The starting design is a 121-residue nanobody set against a GTP-binding protein from the Terrabacteria group, possibly a single domain of it. All structures and outcomes here are computed rather than measured, so each verdict on binding is a prediction from a modelled interface.

Target: SMQYTFTTAIDRQLFYQFIMRLPDSVLRLKGFVTFRDLPEVTYEFQYAMGLPEYGIIDKEVPLTIVIIGESLDTNRLRNQLDMIQFT

Starting nanobody: QVQLVETGGGLVQPGGSLRLSCAASGFSISDSVIGWARQVPGKGLEWVSYILGSGRIYYQDSVKGRFTISRDNAKSTVYLQMNSLKPEDTAVYYCATIPERGSGLEPETSWGQGTQVTVSS

Backbone model:
């Protein structure tokens, strides 16, 4: 598994593209993000085996996602997430 | 089918007040982010205020202390009380909602038709 923490709100479409293009080695993704178009709203995001779900939470939490899988290419995933972070 | 119908817009002098109403149907407003965005002439669409199902409220800085959002869950209605109106508040005001839970990647924002607010002497 790997963790990644966003320091700020991110672009919604870039994050969705990242999720839609996850390799088969990723089994689960879960965590918290905030999007630039709605910055006071934190999403709890769960994605497993093609069944993504979200919920809005009423607490301030670290904007951390956890990626769980088998034989993860963590360098590639981190680079993709860095692109979202700094775009 | 989600529907949002805004009322309460109009022409008012600077310093005046208006109260906008948004009648919602086809969903539970207690399970949604619901509120108001505005289209200012020459500028893009911007969120003004919204309220979460929990009751947590957001206001953009330019309206804090002048505008108050509220909701009546039994009437499925959201209100925006606008006081101390300025010419800069002139815009088309839209009621909008986003479900707080769902499947899929993109929560679908639903919009009303909009109501014109004009602040002019």
């Amino acid at each position: 598994s790997m963790q990644y923490t966003f320091t700020t709100a991110i672009d919604r479409q870039l994050f969705y593209q990242f999720i839609m293009r996850l390799p088969d080695s990723v089994l689960r993704l879960k965590g918290f993000v905030t999007f630039r178009d709605l910055p006071e709203v934190t999403y709890e995001f769960q994605y497993a085996m093609g069944l993504p779900e979200y919920g809005i939470i009423d607490k301030e939490v670290p904007l951390t996602i956890v990626i769980i899988g088998e034989s993860l290419d963590t360098n590639r995933l981190r680079n993709q997430l860095d692109m979202i972070q700094f775009t | 089918q989600v529907q949002l119908v805004e009322t309460g817009g109009g022409l008012v002098q600077p310093g005046g007040s208006l109260r906008l109403s948004c009648a919602a149907s086809g969903f539970s407003i207690s399970d949604s982010v619901i509120g108001w965005a505005r289209q200012v002439p020459g500028k893009g669409l911007e969120w003004v205020s919204y309220i979460l199902g929990s009751g947590r409220i957001y206001y953009q800085d330019s309206v804090k202390g002048r505008f108050t959002i509220s909701r009546d869950n039994a009437k499925s209605t959201v209100y925006l009380q606008m006081n101390s109106l300025k010419p800069e508040d002139t815009a088309v005001y839209y009621c909008a909602t986003i479900p707080e839970r769902g499947s899929g990647l993109e929560p679908e924002t639903s919009w009303g038709q909009g109501t014109q607010v004009t602040v002019s002497s």

Residues are numbered sequentially along each chain, not by an antibody scheme. The nanobody's CDR3 runs beside a target strand, making backbone hydrogen bonds to the target's Pro52, Tyr54 and Ile56, and reaches a helix at Gln13 and Tyr16. CDR2 and the framework residue Trp47 cover the target loop from Leu38 to Val41, while CDR2 also meets the target's Asp58.

True or false: the S54Y variant is predicted to bind less tightly than the starting design. False; binding is roughly equal. The binder's Ser54, in CDR2, hydrogen-bonds to the target's Asp58. Tyrosine gives up that bond but still lies against Asp58, suggesting that the bond is dispensable. The serine stays.

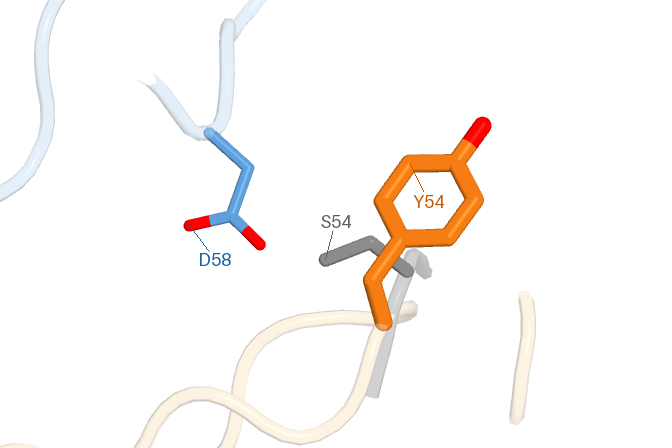
S54Y beside the target's Asp58, with the old side chain in gray, the new one in orange and target residues in blue. Here and below, any dashes link polar atoms that lie close in one sampled model; the text goes by what most predictions agree on, which may be fewer bonds.

Suppose you are deciding whether to order R101P. Is it expected to bind better or worse? Much worse. The binder's Arg101, in CDR3, only grazes the target's Tyr54 and Gly55, yet with proline the model cannot place the binder reliably. Proline may restrict a backbone that has to follow the target strand.

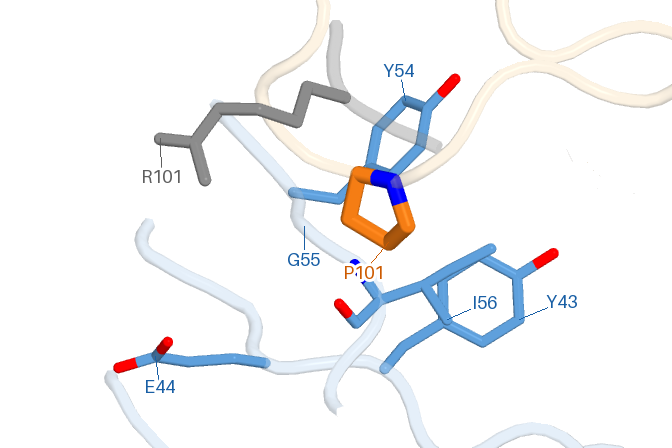
R101P laid onto the earlier design's pose, near the target's Tyr54, Gly55 and Ile56.

Is predicted binding worse or better with R56Y? Better. In CDR2, Arg56 forms salt bridges with the target's Glu40 and Asp58. Tyrosine instead hydrogen-bonds to Glu40 and rests against it, so a ring with a hydroxyl seems to suit this acidic edge better than a flexible positive charge. This variant becomes the current lead.

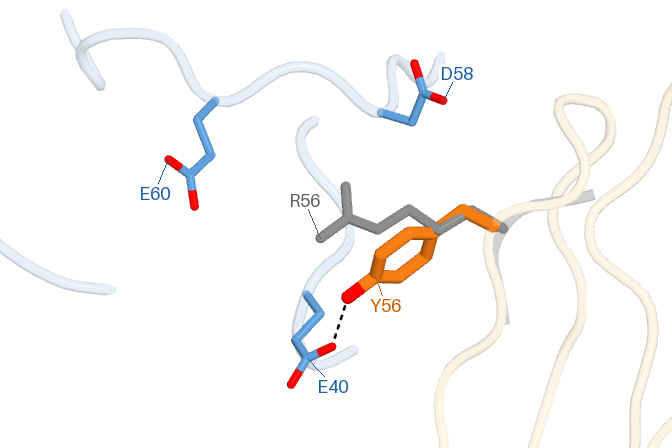
R56Y with the target's Glu40, Asp58 and Glu60.

Would you expect G104K to bind less or more avidly than the current lead? Far less avidly, the model predicts. Gly104 in CDR3 makes a backbone hydrogen bond with the target's Pro52. Lysine loses it and only brushes the target's Tyr54, while binder contacts with the target's Leu38 and Pro39 also go. There may be no room for a side chain here.

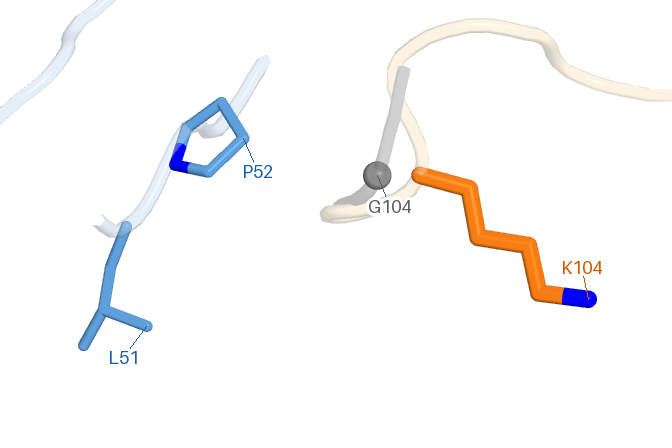
G104K with the target's Leu51 and Pro52.

True or false: G102N weakens predicted binding. True, and greatly. Gly102 in CDR3 pairs backbone to backbone with the target's Tyr54, and asparagine leaves no trustworthy model of the complex. A small polar amide may be a poor match for these aromatic surroundings, though no contacts are available to confirm it.

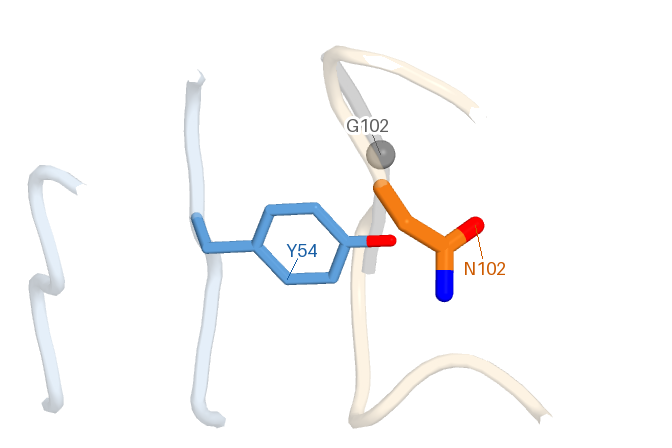
G102N beside the target's Tyr54.

Would L105Y be worth ordering over the current lead? No; predicted binding drops. Leu105 in CDR3 nestles against the target's Tyr16, Met20 and Pro52, and its backbone hydrogen-bonds to Tyr16. Tyrosine keeps Met20 and Pro52 and adds Leu51, but loses both links to Tyr16. The ring is probably too bulky to sit as leucine does.

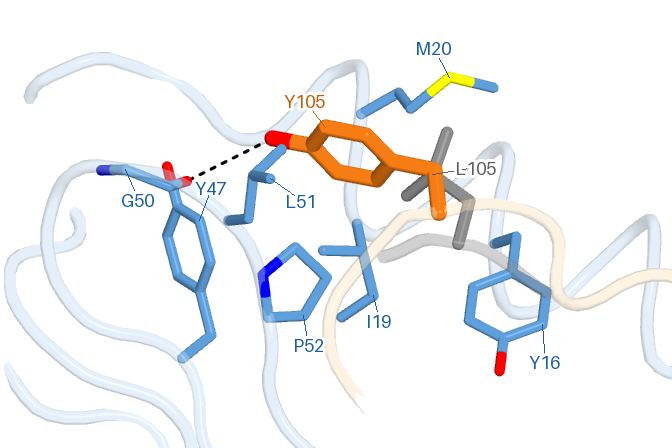
L105Y among the target's Tyr16, Met20, Leu51 and Pro52.

Does I98V make modelled binding worse or better? Worse. In the current lead, Ile98 of CDR3 touches the target's Leu38. Valine, one carbon shorter, loses that contact and merely skims the target's Ile56. Small gains elsewhere apparently do not make up for the thinner hydrophobic packing.

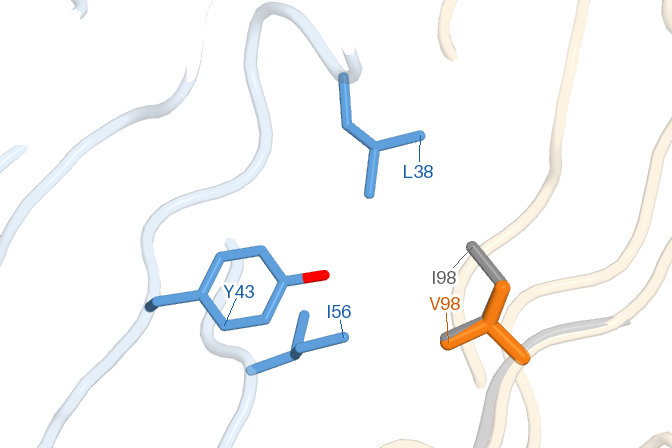
I98V with the target's Leu38, Tyr43 and Ile56.

May I ask whether V33L is predicted to bind less or more avidly? More avidly. Val33 in CDR1 hardly reaches the target's Ile56, whereas leucine extends to the target's Leu38. Several neighboring contacts rearrange, but a larger aliphatic side chain plausibly fills this hydrophobic patch better. The current lead now carries V33L/R56Y.

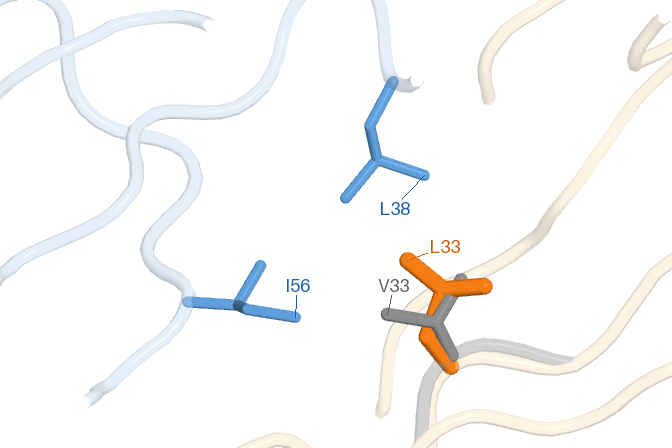
V33L with the target's Leu38 and Ile56.

True or false: the S103D variant binds less tightly in the prediction. True, by a wide margin. Ser103 in CDR3 makes only glancing contact with the target's Pro52, Glu53 and Tyr54. With aspartate no dependable pose emerges, perhaps because its negative charge would lie near Glu53.

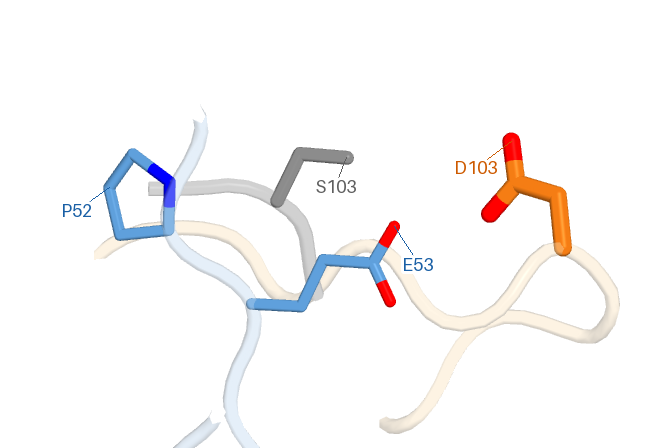
S103D laid onto the earlier design's pose, beside the target's Pro52 and Glu53.

If you ordered G102Y, should you expect better or worse binding? Better; predicted binding improves greatly. Tyrosine keeps glycine's backbone bond with the target's Tyr54, lays its ring against the target's Tyr43 and Tyr54, and hydrogen-bonds to the target's Arg12. Since asparagine fares badly here, the gain seems to need this combination of aromatic surface and polar reach. The current lead becomes V33L/R56Y/G102Y.

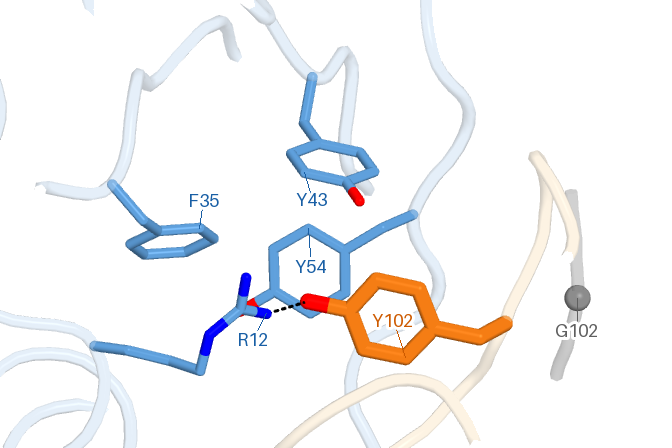
G102Y with the target's Arg12, Phe35, Tyr43 and Tyr54.

Is binding computed to be worse or better with Y50V? Far worse. Tyr50 in CDR2 covers the target's Leu38 and Val41 and hydrogen-bonds to the backbone of Pro39. Valine yields no convincing pose, probably because it has neither the reach nor the hydroxyl to hold this loop.

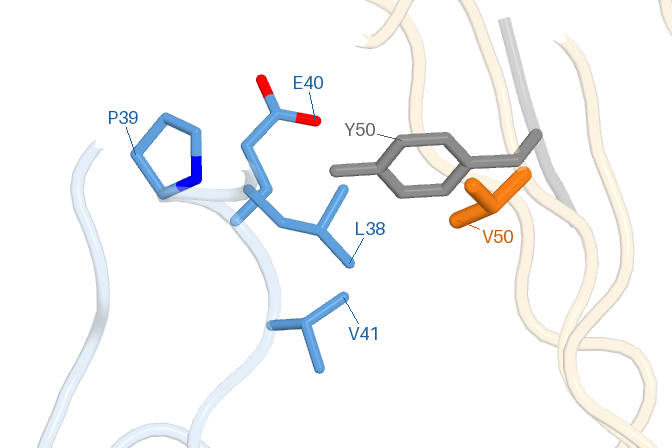
Y50V facing the target's Leu38, Pro39, Glu40 and Val41.

Does Y102W bind less or more avidly in this round's prediction? Much less avidly. Tryptophan retains the backbone bond and ring contact with the target's Tyr54, but loses tyrosine's links to the target's Arg12 and Tyr43. The binder's Leu105 also changes partners. Being aromatic is apparently not enough; shape and the hydroxyl both seem to matter.

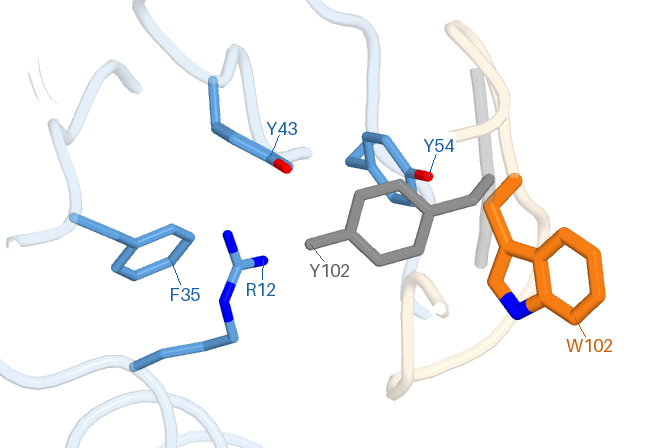
Y102W with the target's Arg12, Phe35, Tyr43 and Tyr54.

True or false: L52R is predicted to loosen binding. True, severely. The binder's Leu52, in CDR2, leans on the target's Ile56. Arginine trades this for a salt bridge with the target's Asp58, and the binder's Leu33 and Tyr50 both lose touch with the target's Leu38. The charge pair seems poor compensation for a disturbed hydrophobic patch.

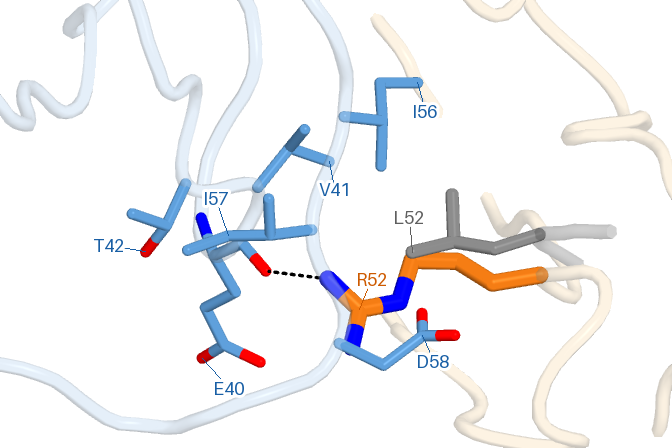
L52R near the target's Val41, Ile56 and Asp58.

Is L33I a better or worse candidate to order? Neither; predicted binding is about the same. In the current lead, Leu33 meets the target's Leu38 and Ile56. Isoleucine keeps only Ile56, while the binder's Trp47 gains a hydrogen bond to the backbone of the target's Asp37. Side-chain size may matter more here than one particular contact. Leucine stays.

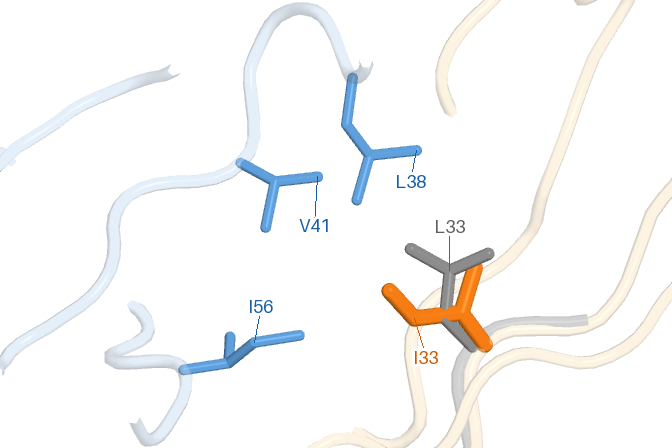
L33I with the target's Leu38, Val41 and Ile56.

With Tyr102 now in the binder, is predicted binding worse or better with S103D? Far worse again. Ser103 sits lightly by the target's Leu51, Pro52 and Glu53, and aspartate once more leaves the pose uncertain. The improved neighbor does not rescue it, consistent with a charge or fit problem at this spot.

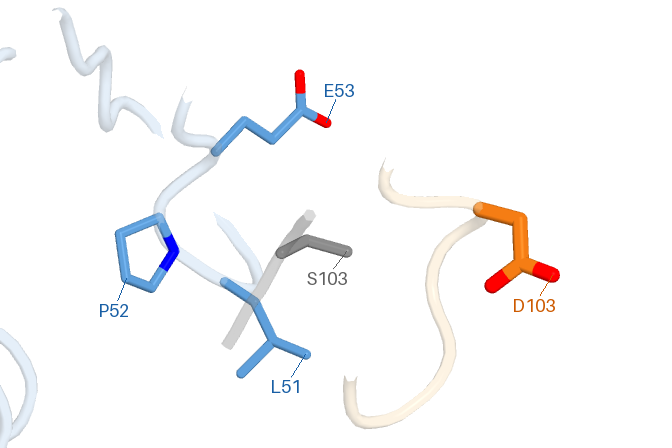
S103D laid onto the earlier design's pose, beside the target's Leu51, Pro52 and Glu53.

Can you tell whether Y50E is modelled to bind less or more avidly? Far less avidly. Glutamate abandons tyrosine's hold on the target's Leu38, Pro39 and Val41 and lands beside the like-charged Glu40. The binder shifts, and its Tyr56 loses the hydrogen bond to Glu40. Repulsion probably compounds the loss of the ring.

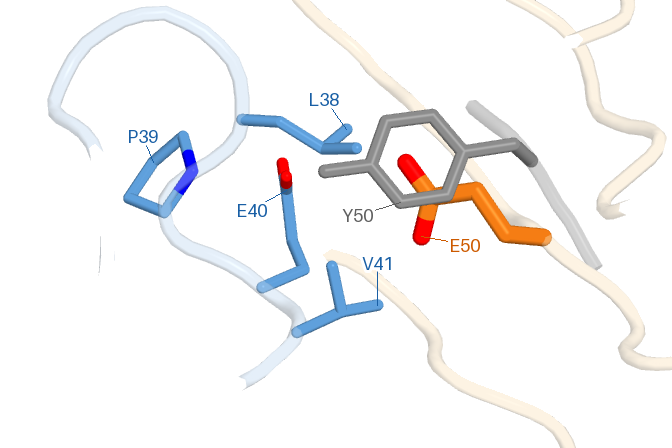
Y50E facing the target's Leu38, Pro39, Glu40 and Val41.

True or false: G104A binds less tightly than the current lead in the model. True, and by a lot. Even a methyl group costs the backbone bond with the target's Pro52, and the binder's Tyr102 loses its bond to the target's Arg12. Together with lysine, this suggests that the position needs glycine's small size or backbone freedom.

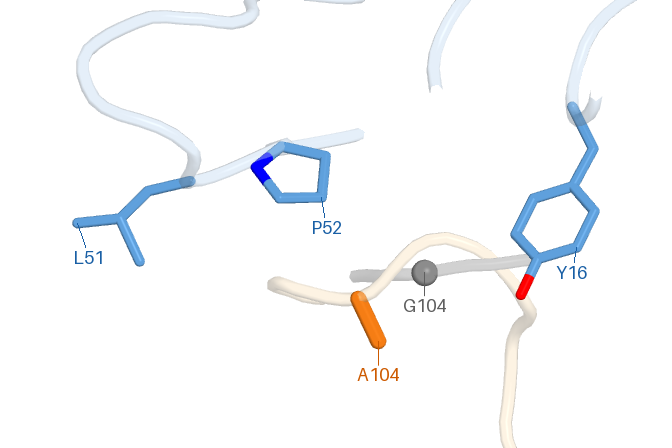
G104A with the target's Tyr16, Leu51 and Pro52.

Suppose R101F is up for ordering. Is it expected to bind better or worse? Much worse. Phenylalanine, like proline, gives no reliable placement of the binder. Arginine's faint contacts with the target's Tyr54 and Gly55 do not explain this, and backbone restriction by proline cannot account for both results.

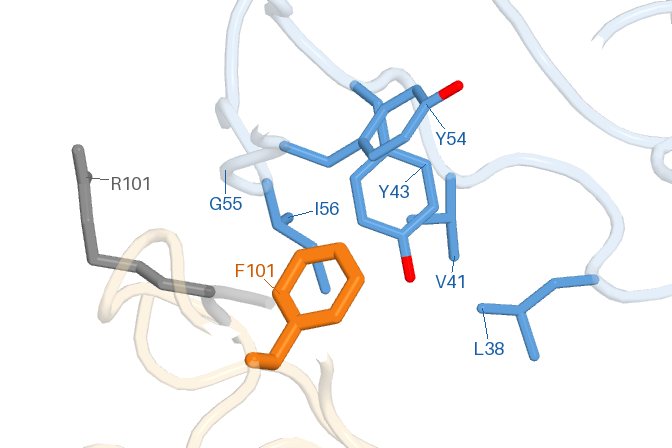
R101F laid onto the earlier design's pose, near the target's Tyr43, Tyr54, Gly55 and Ile56.

The best design overall carries V33L/R56Y/G102Y. It is predicted to bind far better than the start, with a confidently modelled interface.

Final nanobody: QVQLVETGGGLVQPGGSLRLSCAASGFSISDSLIGWARQVPGKGLEWVSYILGSGYIYYQDSVKGRFTISRDNAKSTVYLQMNSLKPEDTAVYYCATIPERYSGLEPETSWGQGTQVTVSS

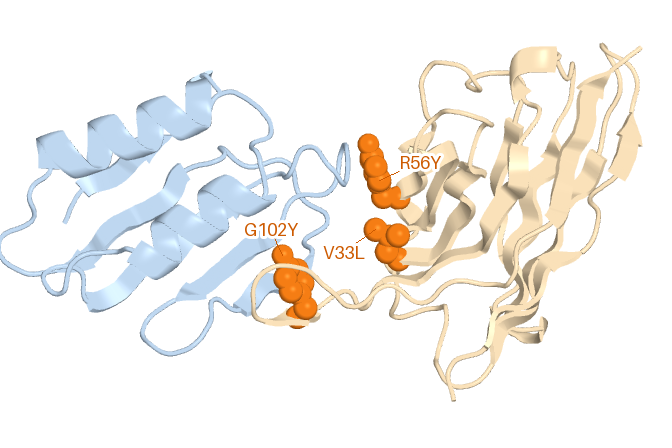
The whole final complex, with the target in pale blue, the binder in pale orange and the side chains that differ from the start as orange spheres.

The predictions favor a CDR3 that pairs through binder positions 100, 102 and 104 with the target's backbone at Ile56, Tyr54 and Pro52. Position 102 does best with tyrosine, which links the target's Arg12, Tyr43 and Tyr54. Glycine is favored at 104 and leucine at 105, and Arg101 and Ser103 are worth keeping despite their sparse contacts.

Around the target's Leu38 and Ile56, the models prefer aliphatic side chains on the binder: leucine or isoleucine at 33, leucine at 52 and isoleucine at 98. Binder tyrosines at 50 and 56 supply both packing and hydrogen bonds to the target loop around Pro39 and Glu40, while position 54 accepts serine or tyrosine. The predictions argue against acidic residues near the target's Glu40 or Glu53, larger rings at binder positions 102 and 105, shorter side chains at 50 and 98, and giving up hydrophobic contact for a salt bridge.